The starting design was an 86-residue minibinder modelled against the flagellar protein FliT from Hypericibacter.

Target sequence: MTDTPTLVGELVYLTGITEAARRHLRQGQLLDLTSLDERCATLCTRLESVTGADREMLRAAFLALVAELNLLEAELKASRDATMSEINAVTQRRRAAGAYGHAGLNAGARGR

Starting binder sequence: MSDEELKEYLKDKIDSKPLEEAGKFIEEEAEKVKDPKERFRFLKVAEKAVEDADISEKERLNLKLLVATLLKAHHPNTLLDIMFNN

Folding the sequences together gives this model.
Amino acid sequence: MTDTPTLVGELVYLTGITEAARRHLRQGQLLDLTSLDERCATLCTRLESVTGADREMLRAAFLALVAELNLLEAELKASRDATMSEINAVTQRRRAAGAYGHAGLNAGARGR
Amino acid sequence: MSDEELKEYLKDKIDSKPLEEAGKFIEEEAEKVKDPKERFRFLKVAEKAVEDADISEKERLNLKLLVATLLKAHHPNTLLDIMFNN
């Protein structure tokens, strides 16, 4: 018999860590996710042995963690796209400034 | 190949490629590793290679975000399989 209350506690804990990682990411900070990664991998292994009524008991906490991990993944992708766009925008601004001379230089979008 | 040897291999590839090609290389190599345990190990070594790579801090953040994305994509899919496939 898997210790189901302990697994619920782990699911809730990992959901909270994932929520915290998302908050920091929105502030532009990528937390070290090594512990989250390792504990999620261990959790997957432990959950493979859970069956029947015990699995149903875990359902809500389980789906909550999956939802948070999916949101974190989407936000990581978006953050990466933003870094690529920023790199490209700097390059394009330099080219535009060189082509047009003094007008429009560093004006940002004309008037903000 | 040991983890240290793999890390140096990945670092050398990252150092020698434009950012977009380095990212695609990591993504494609991770996709070739089908065993979940081995893929997780690969991605953790890739994280270390990105830390050690001779690249700008903006480029480093870009690749760190890529590897983090690949690690997180692994977990939700495995968890869903457990829930629905018993």

The binder laid its fourth helix along FliT's helices. Binder Leu65 sat against target Leu30, Ser79 and Arg80, while binder Leu79, Leu80, Ile82 and Met83 covered a largely hydrophobic patch around target Cys44, Leu47, Phe62 and Val66. Between these regions, binder Lys44 and Lys72 formed salt bridges with target Asp37.

Every structure and effect on binding described here is a computer prediction, presumably reasonable but never measured. All substitutions were in the binder, and each design was compared with its parent, the best design up to that point.

## Design 1

Gly23, which grazed target Arg80, was changed to Ser; Lys44, which bonded to target Thr34 and Asp37, to Glu; and Ile82, which lay against target Cys44, Leu47 and Glu48, to Leu. The design was far inferior by the score. Ser23 gained a hydrogen bond to target Arg80, but Glu44 lost both bonds and approached target Glu38, and Leu82 made only glancing contact. Charge repulsion and looser packing probably contributed.

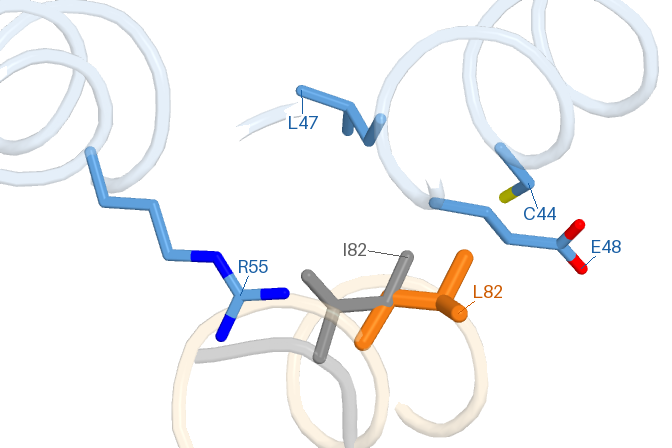
Ile82 to Leu beside target Cys44, Leu47, Glu48 and Arg55, with the old side chain gray, the new one orange and target residues blue. In every panel, a dashed line is a polar contact in that particular model; a bond that most other predictions lack is treated as absent in the text.

## Design 2

Leu65 to His and Leu66 to Lys replaced two leucines that touched target Arg80. By the score, the result fell far below the parent. No reliable binding arrangement emerged. Histidine may have suited the partly hydrophobic site poorly, and lysine may have been repelled by the arginine.

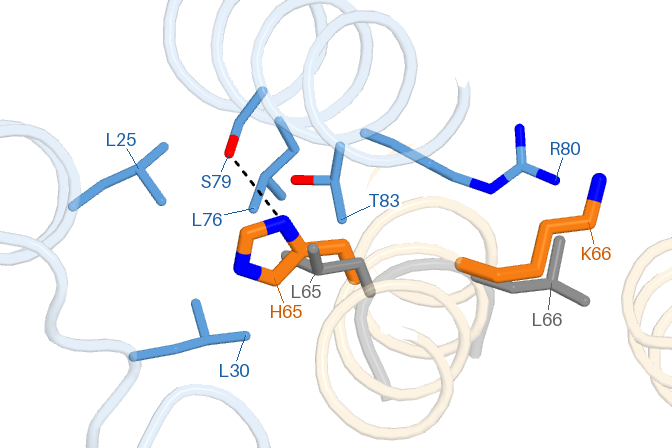
Leu65 to His and Leu66 to Lys near target Leu30, Ser79 and Arg80.

## Design 3

Glu20 to Leu and Asn86 to Ala altered residues that brushed target Met84 and Arg55, respectively. His75 to Leu replaced a residue that touched target Cys40 and hydrogen-bonded to the backbone of target Asp37. The score was essentially unchanged, and the parent was kept. Leu20 and Ala86 remained peripheral, while Leu75 packed against target Cys40 and Leu69, perhaps offsetting the lost bond.

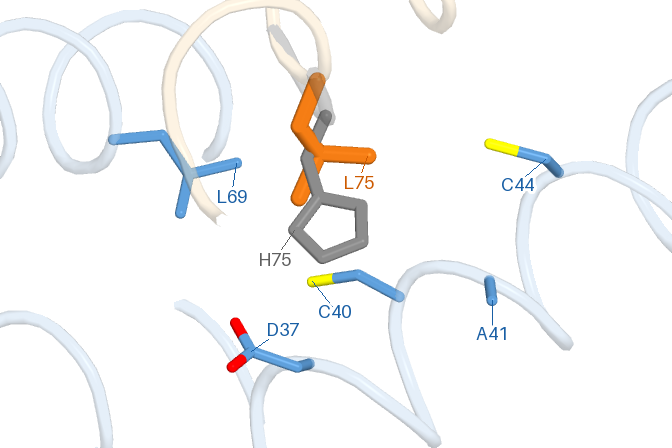
His75 to Leu among target Asp37, Cys40 and Leu69.

## Design 4

Leu66, against target Arg80, became Tyr; Ala73, just reaching target Glu73, became Leu; and Leu80, against target Val66, became Gly. This combination proved greatly inferior, and its placement on FliT was uncertain. The larger residues may have crowded the interface, while glycine removes a packing side chain and tends to destabilize helices.

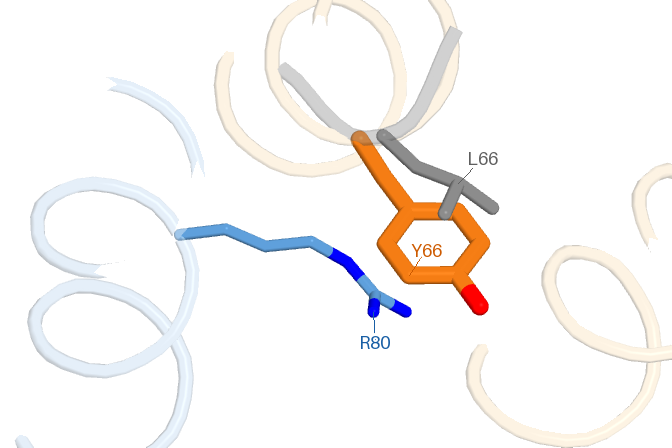
Leu66 to Tyr beside target Arg80, with the variant laid onto the parent's pose.

## Design 5

Lys44 to Leu replaced a partner of target Thr34 and Asp37, and Leu65 to Val shortened the residue touching target Leu30, Ser79 and Arg80. The score put this design far behind. Leu44, unable to form a salt bridge, only skimmed the target. Val65 touched target Leu76 and Arg80 but no longer reached Leu30 or Ser79. Either loss could have mattered.

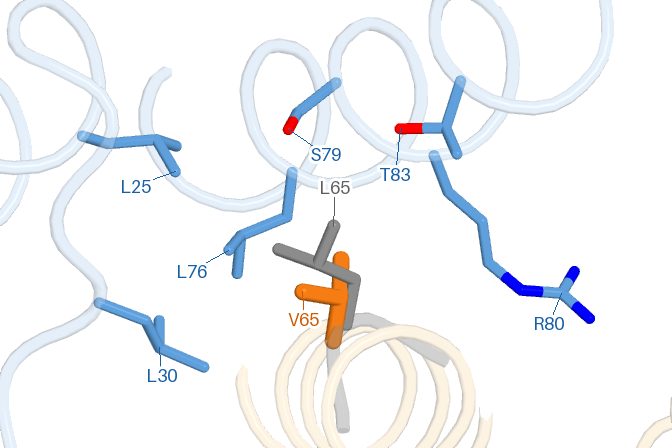
Leu65 to Val near target Leu30, Leu76, Ser79 and Arg80.

## Design 6

Phe40, against target Asp37 and Glu38, became Tyr; Ala68, against target Leu76, became Lys; and Leu71, against target Asp37, became Met. The design was much inferior by the score and had no dependable pose. A long, charged lysine plausibly fitted badly where alanine had met a leucine, although its effect was not isolated.

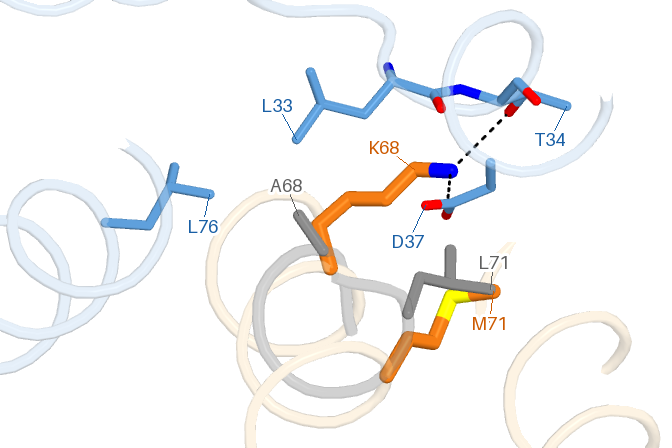
Ala68 to Lys and Leu71 to Met near target Asp37 and Leu76.

## Design 7

Glu20 to Tyr enlarged a residue at the edge of target Met84, and Lys44 to Glu reversed the charge facing target Asp37. A large drop in the score followed, and the complex could not be modelled confidently. As in design 1, an acid beside target Asp37 and Glu38 was a likely liability.

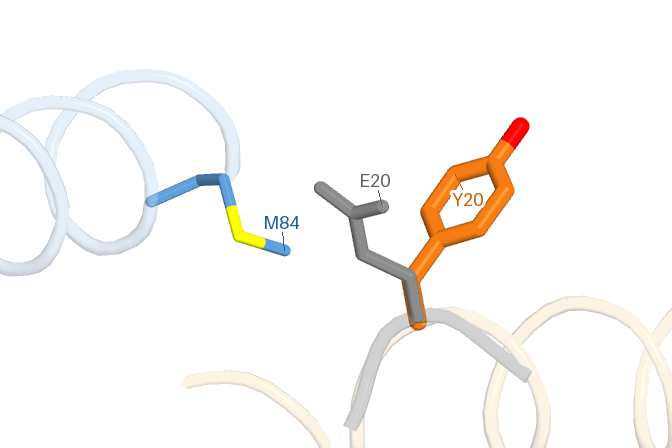
Glu20 to Tyr beside target Met84, with the variant superimposed on the parent's pose.

## Design 8

His75, against target Asp37 and Cys40, was changed to Asp, and Leu79, against target Cys44, Phe62 and Val66, to Phe. The pair was inferior by the score. Phe79 reached further across the hydrophobic patch, adding target Cys40, Leu43, Leu47 and Leu69, but Asp75 put a negative charge near target Asp37. Since leucine at position 75 had been tolerated in design 3, repulsion seemed likelier than a strict need for histidine, though Phe79 may also have crowded the site.

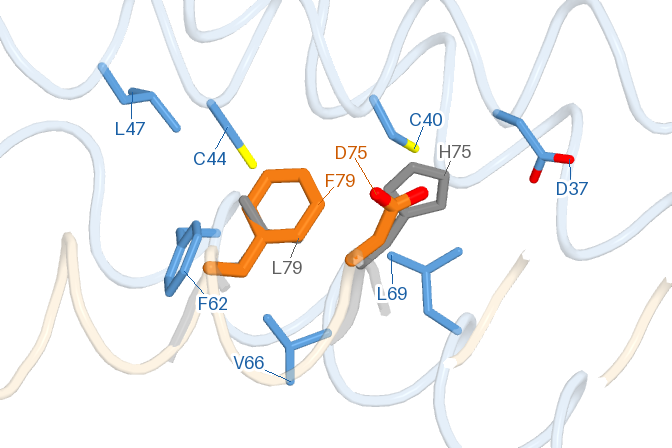
Leu79 to Phe and His75 to Asp among target Asp37, Cys44, Phe62 and Val66.

## Design 9

Thr69, against target Lys77, became Glu; Met83, against target Arg55, Arg59 and Phe62, became Leu; and Asn86, grazing target Arg55, became Leu. The parent remained superior. Glu69 touched target Lys77 without forming a salt bridge, Leu83 exchanged target Arg55 for Leu63, and Leu86 made no consistent contact. These shifts did not clearly explain the decline.

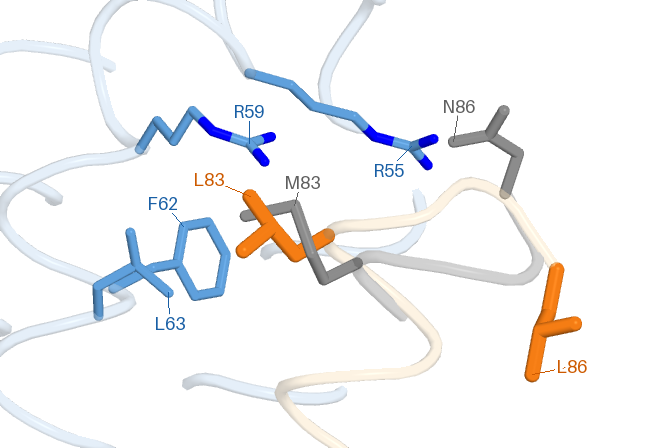
Met83 to Leu and Asn86 to Leu near target Arg55, Arg59, Phe62 and Leu63.

## Design 10

Lys58 to Glu replaced a residue that paired with target Glu86 and touched target Ile87. Ile82 to Phe enlarged the residue against target Cys44, Leu47 and Glu48. The outcome was far inferior, with no trustworthy pose. Glu58 would have faced a like charge, and the ring may have been too bulky for position 82.

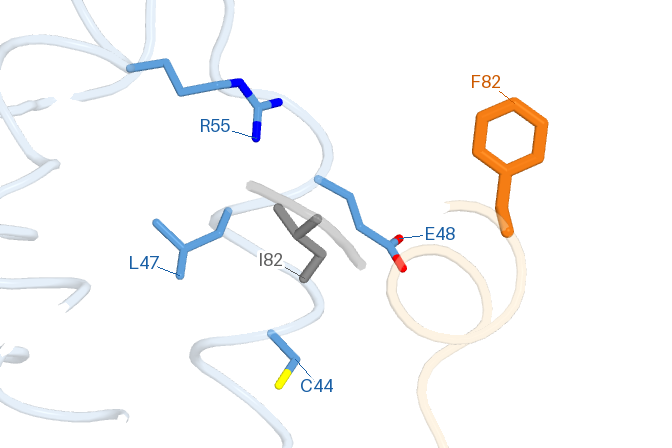
Ile82 to Phe near target Cys44, Leu47, Glu48 and Arg55, with the variant laid onto the parent's pose.

## Design 11

Phe40 to Leu and Lys44 to Val altered two neighbors of target Asp37, while Leu79 to Trp altered the residue against target Cys44, Phe62 and Val66. By the score, this design was much the poorer, and its binding mode was unresolved. Valine could not preserve the salt bridge, and tryptophan may have overfilled the patch.

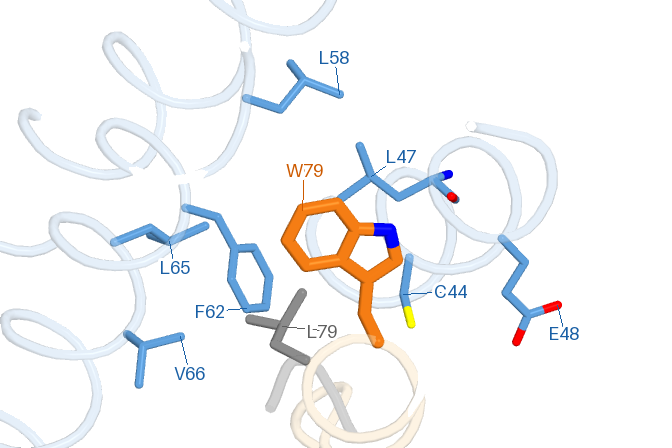
Leu79 to Trp among target Cys44, Leu47, Phe62 and Val66.

## Design 12

Leu65, against target Leu30, Ser79 and Arg80, became Ile, and Leu66, against the same arginine, became Ala. The parent was far superior by the score. Ala66 still touched target Arg80, but Ile65, like valine earlier, met target Leu76 while losing Leu30 and Ser79. Branching next to the backbone apparently could not reproduce leucine's reach.

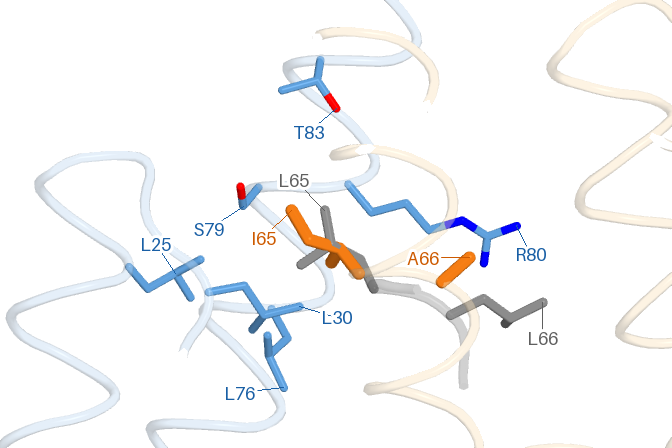
Leu65 to Ile and Leu66 to Ala near target Leu30, Leu76, Ser79 and Arg80.

## Design 13

Phe40 to Met removed the ring against target Asp37 and Glu38, and Leu65 to Gln put an amide beside target Leu30. The design scored far below its parent and could not be placed with confidence. Polar and nonpolar replacements for Leu65 had now both accompanied large declines, suggesting that shape mattered as well as hydrophobicity.

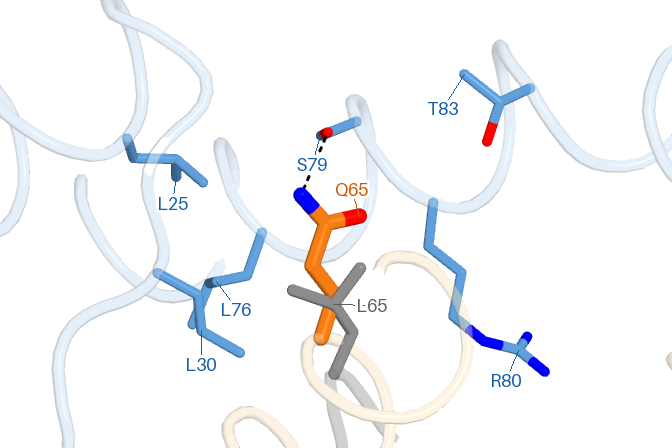
Leu65 to Gln near target Leu30, Ser79 and Arg80.

## Design 14

Lys58, beside target Glu86 and Ile87, became Tyr; Leu66, against target Arg80, became Val; and Ile82, against target Cys44, Leu47 and Glu48, became Val. The design was far superior by the score and became the parent, carrying all three substitutions forward.

Tyr58 packed against target Glu86 and Ile87 without the salt bridge, Val66 still touched target Arg80, and Val82 retained target Leu47 and Glu48. Target Arg80 lost a hydrogen bond with binder Asn62 but gained a salt bridge with binder Glu27. The ring may have offered a broader packing surface while the smaller valines let the helix settle, but no substitution could be credited individually.

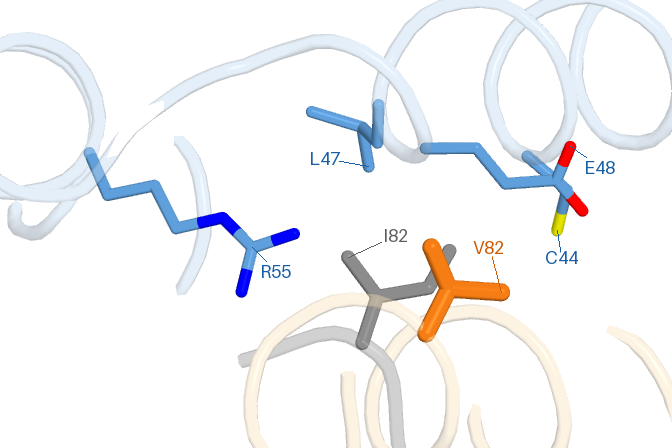
Ile82 to Val beside target Cys44, Leu47, Glu48 and Arg55.

## Design 15

Glu59, barely reaching target Ile87, was changed to Asp, and Thr69, which in the new parent hydrogen-bonded to the backbone of target Lys77, to Val. The result was far inferior. Asp59 lost steady contact, and Val69 touched target Leu76 and Lys77 without the hydrogen bond. Binder Tyr58, Leu61 and Asn62 also lost interactions. Valine resembles threonine but lacks its hydroxyl, which may therefore have helped position the helix.

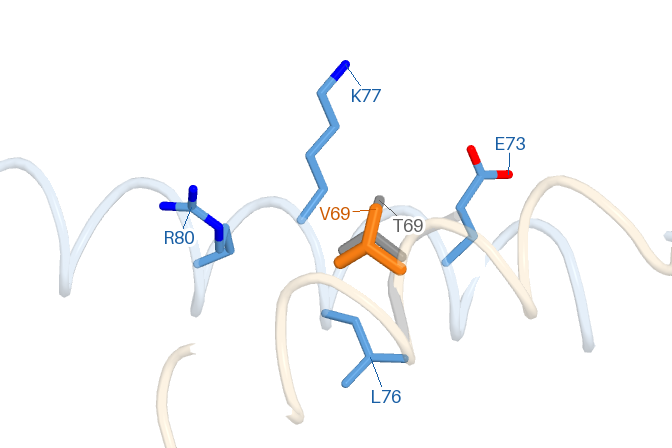
Thr69 to Val near target Glu73, Leu76, Lys77 and Arg80.

## Design 16

Lys72 to Gln replaced a residue that paired with target Asp37 and touched target Leu33, Leu72, Glu73 and Leu76. Pro76 to Val replaced one resting on target Leu69. The design was superior by the score, and both substitutions were kept.

Gln72 lost the salt bridge and target Leu33 but held the other contacts, while Val76 touched target Leu69 and Asn70. A neutral residue may have been easier to bury among leucines, and removing proline may have regularized the helix; the two effects were not separated.

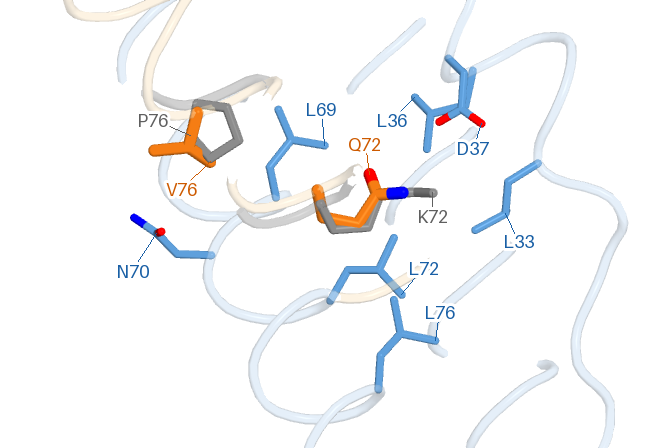
Lys72 to Gln and Pro76 to Val near target Asp37, Leu69, Asn70, Leu72 and Leu76.

## What the predictions favored

Design 16 was the best overall, far superior to the start and with a confidently predicted interface. It carried Tyr58, Val66, Gln72, Val76 and Val82.

Final binder sequence: MSDEELKEYLKDKIDSKPLEEAGKFIEEEAEKVKDPKERFRFLKVAEKAVEDADISEYERLNLKLVVATLLQAHHVNTLLDVMFNN

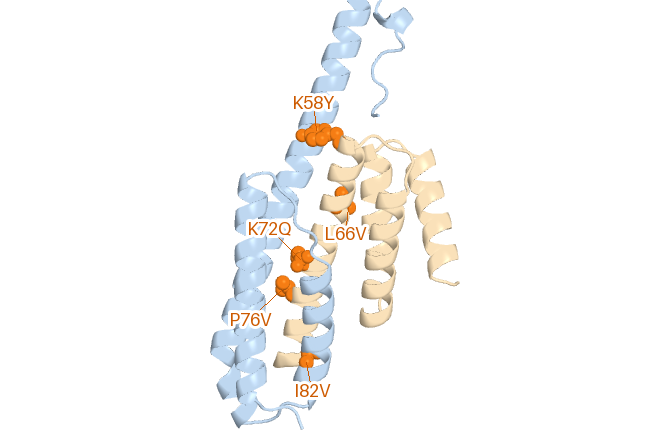
The final complex, with the target pale blue, the binder pale orange and side chains that differ from the start as orange spheres.

Because substitutions always came in groups, preferences at single positions remained inferences. The predictions favored a fourth helix with closely fitted hydrophobic side chains: Leu65 reaching target Leu30 and Ser79, small Ala68 against target Leu76, and Leu79, Leu80, Val82 and Met83 over the patch around target Phe62. Tyrosine at binder position 58, valines at 66 and 76, and glutamine at 72 belonged to the favored combinations.

Polar anchors completed the modelled interface, with binder Lys44 paired with target Asp37, binder Glu27 with target Arg80, and binder Thr69 bonded to the backbone of target Lys77. The salt bridges from binder positions 58 and 72 were dispensable, and position 75 accepted histidine or leucine.

The predictions argued against acids at binder positions 44, 58 and 75, which faced target acids, and against aromatic bulk at 66, 79 and 82. Every design that replaced binder Phe40, Lys44, Leu65 or Thr69 was inferior by the score, making these the residues to preserve.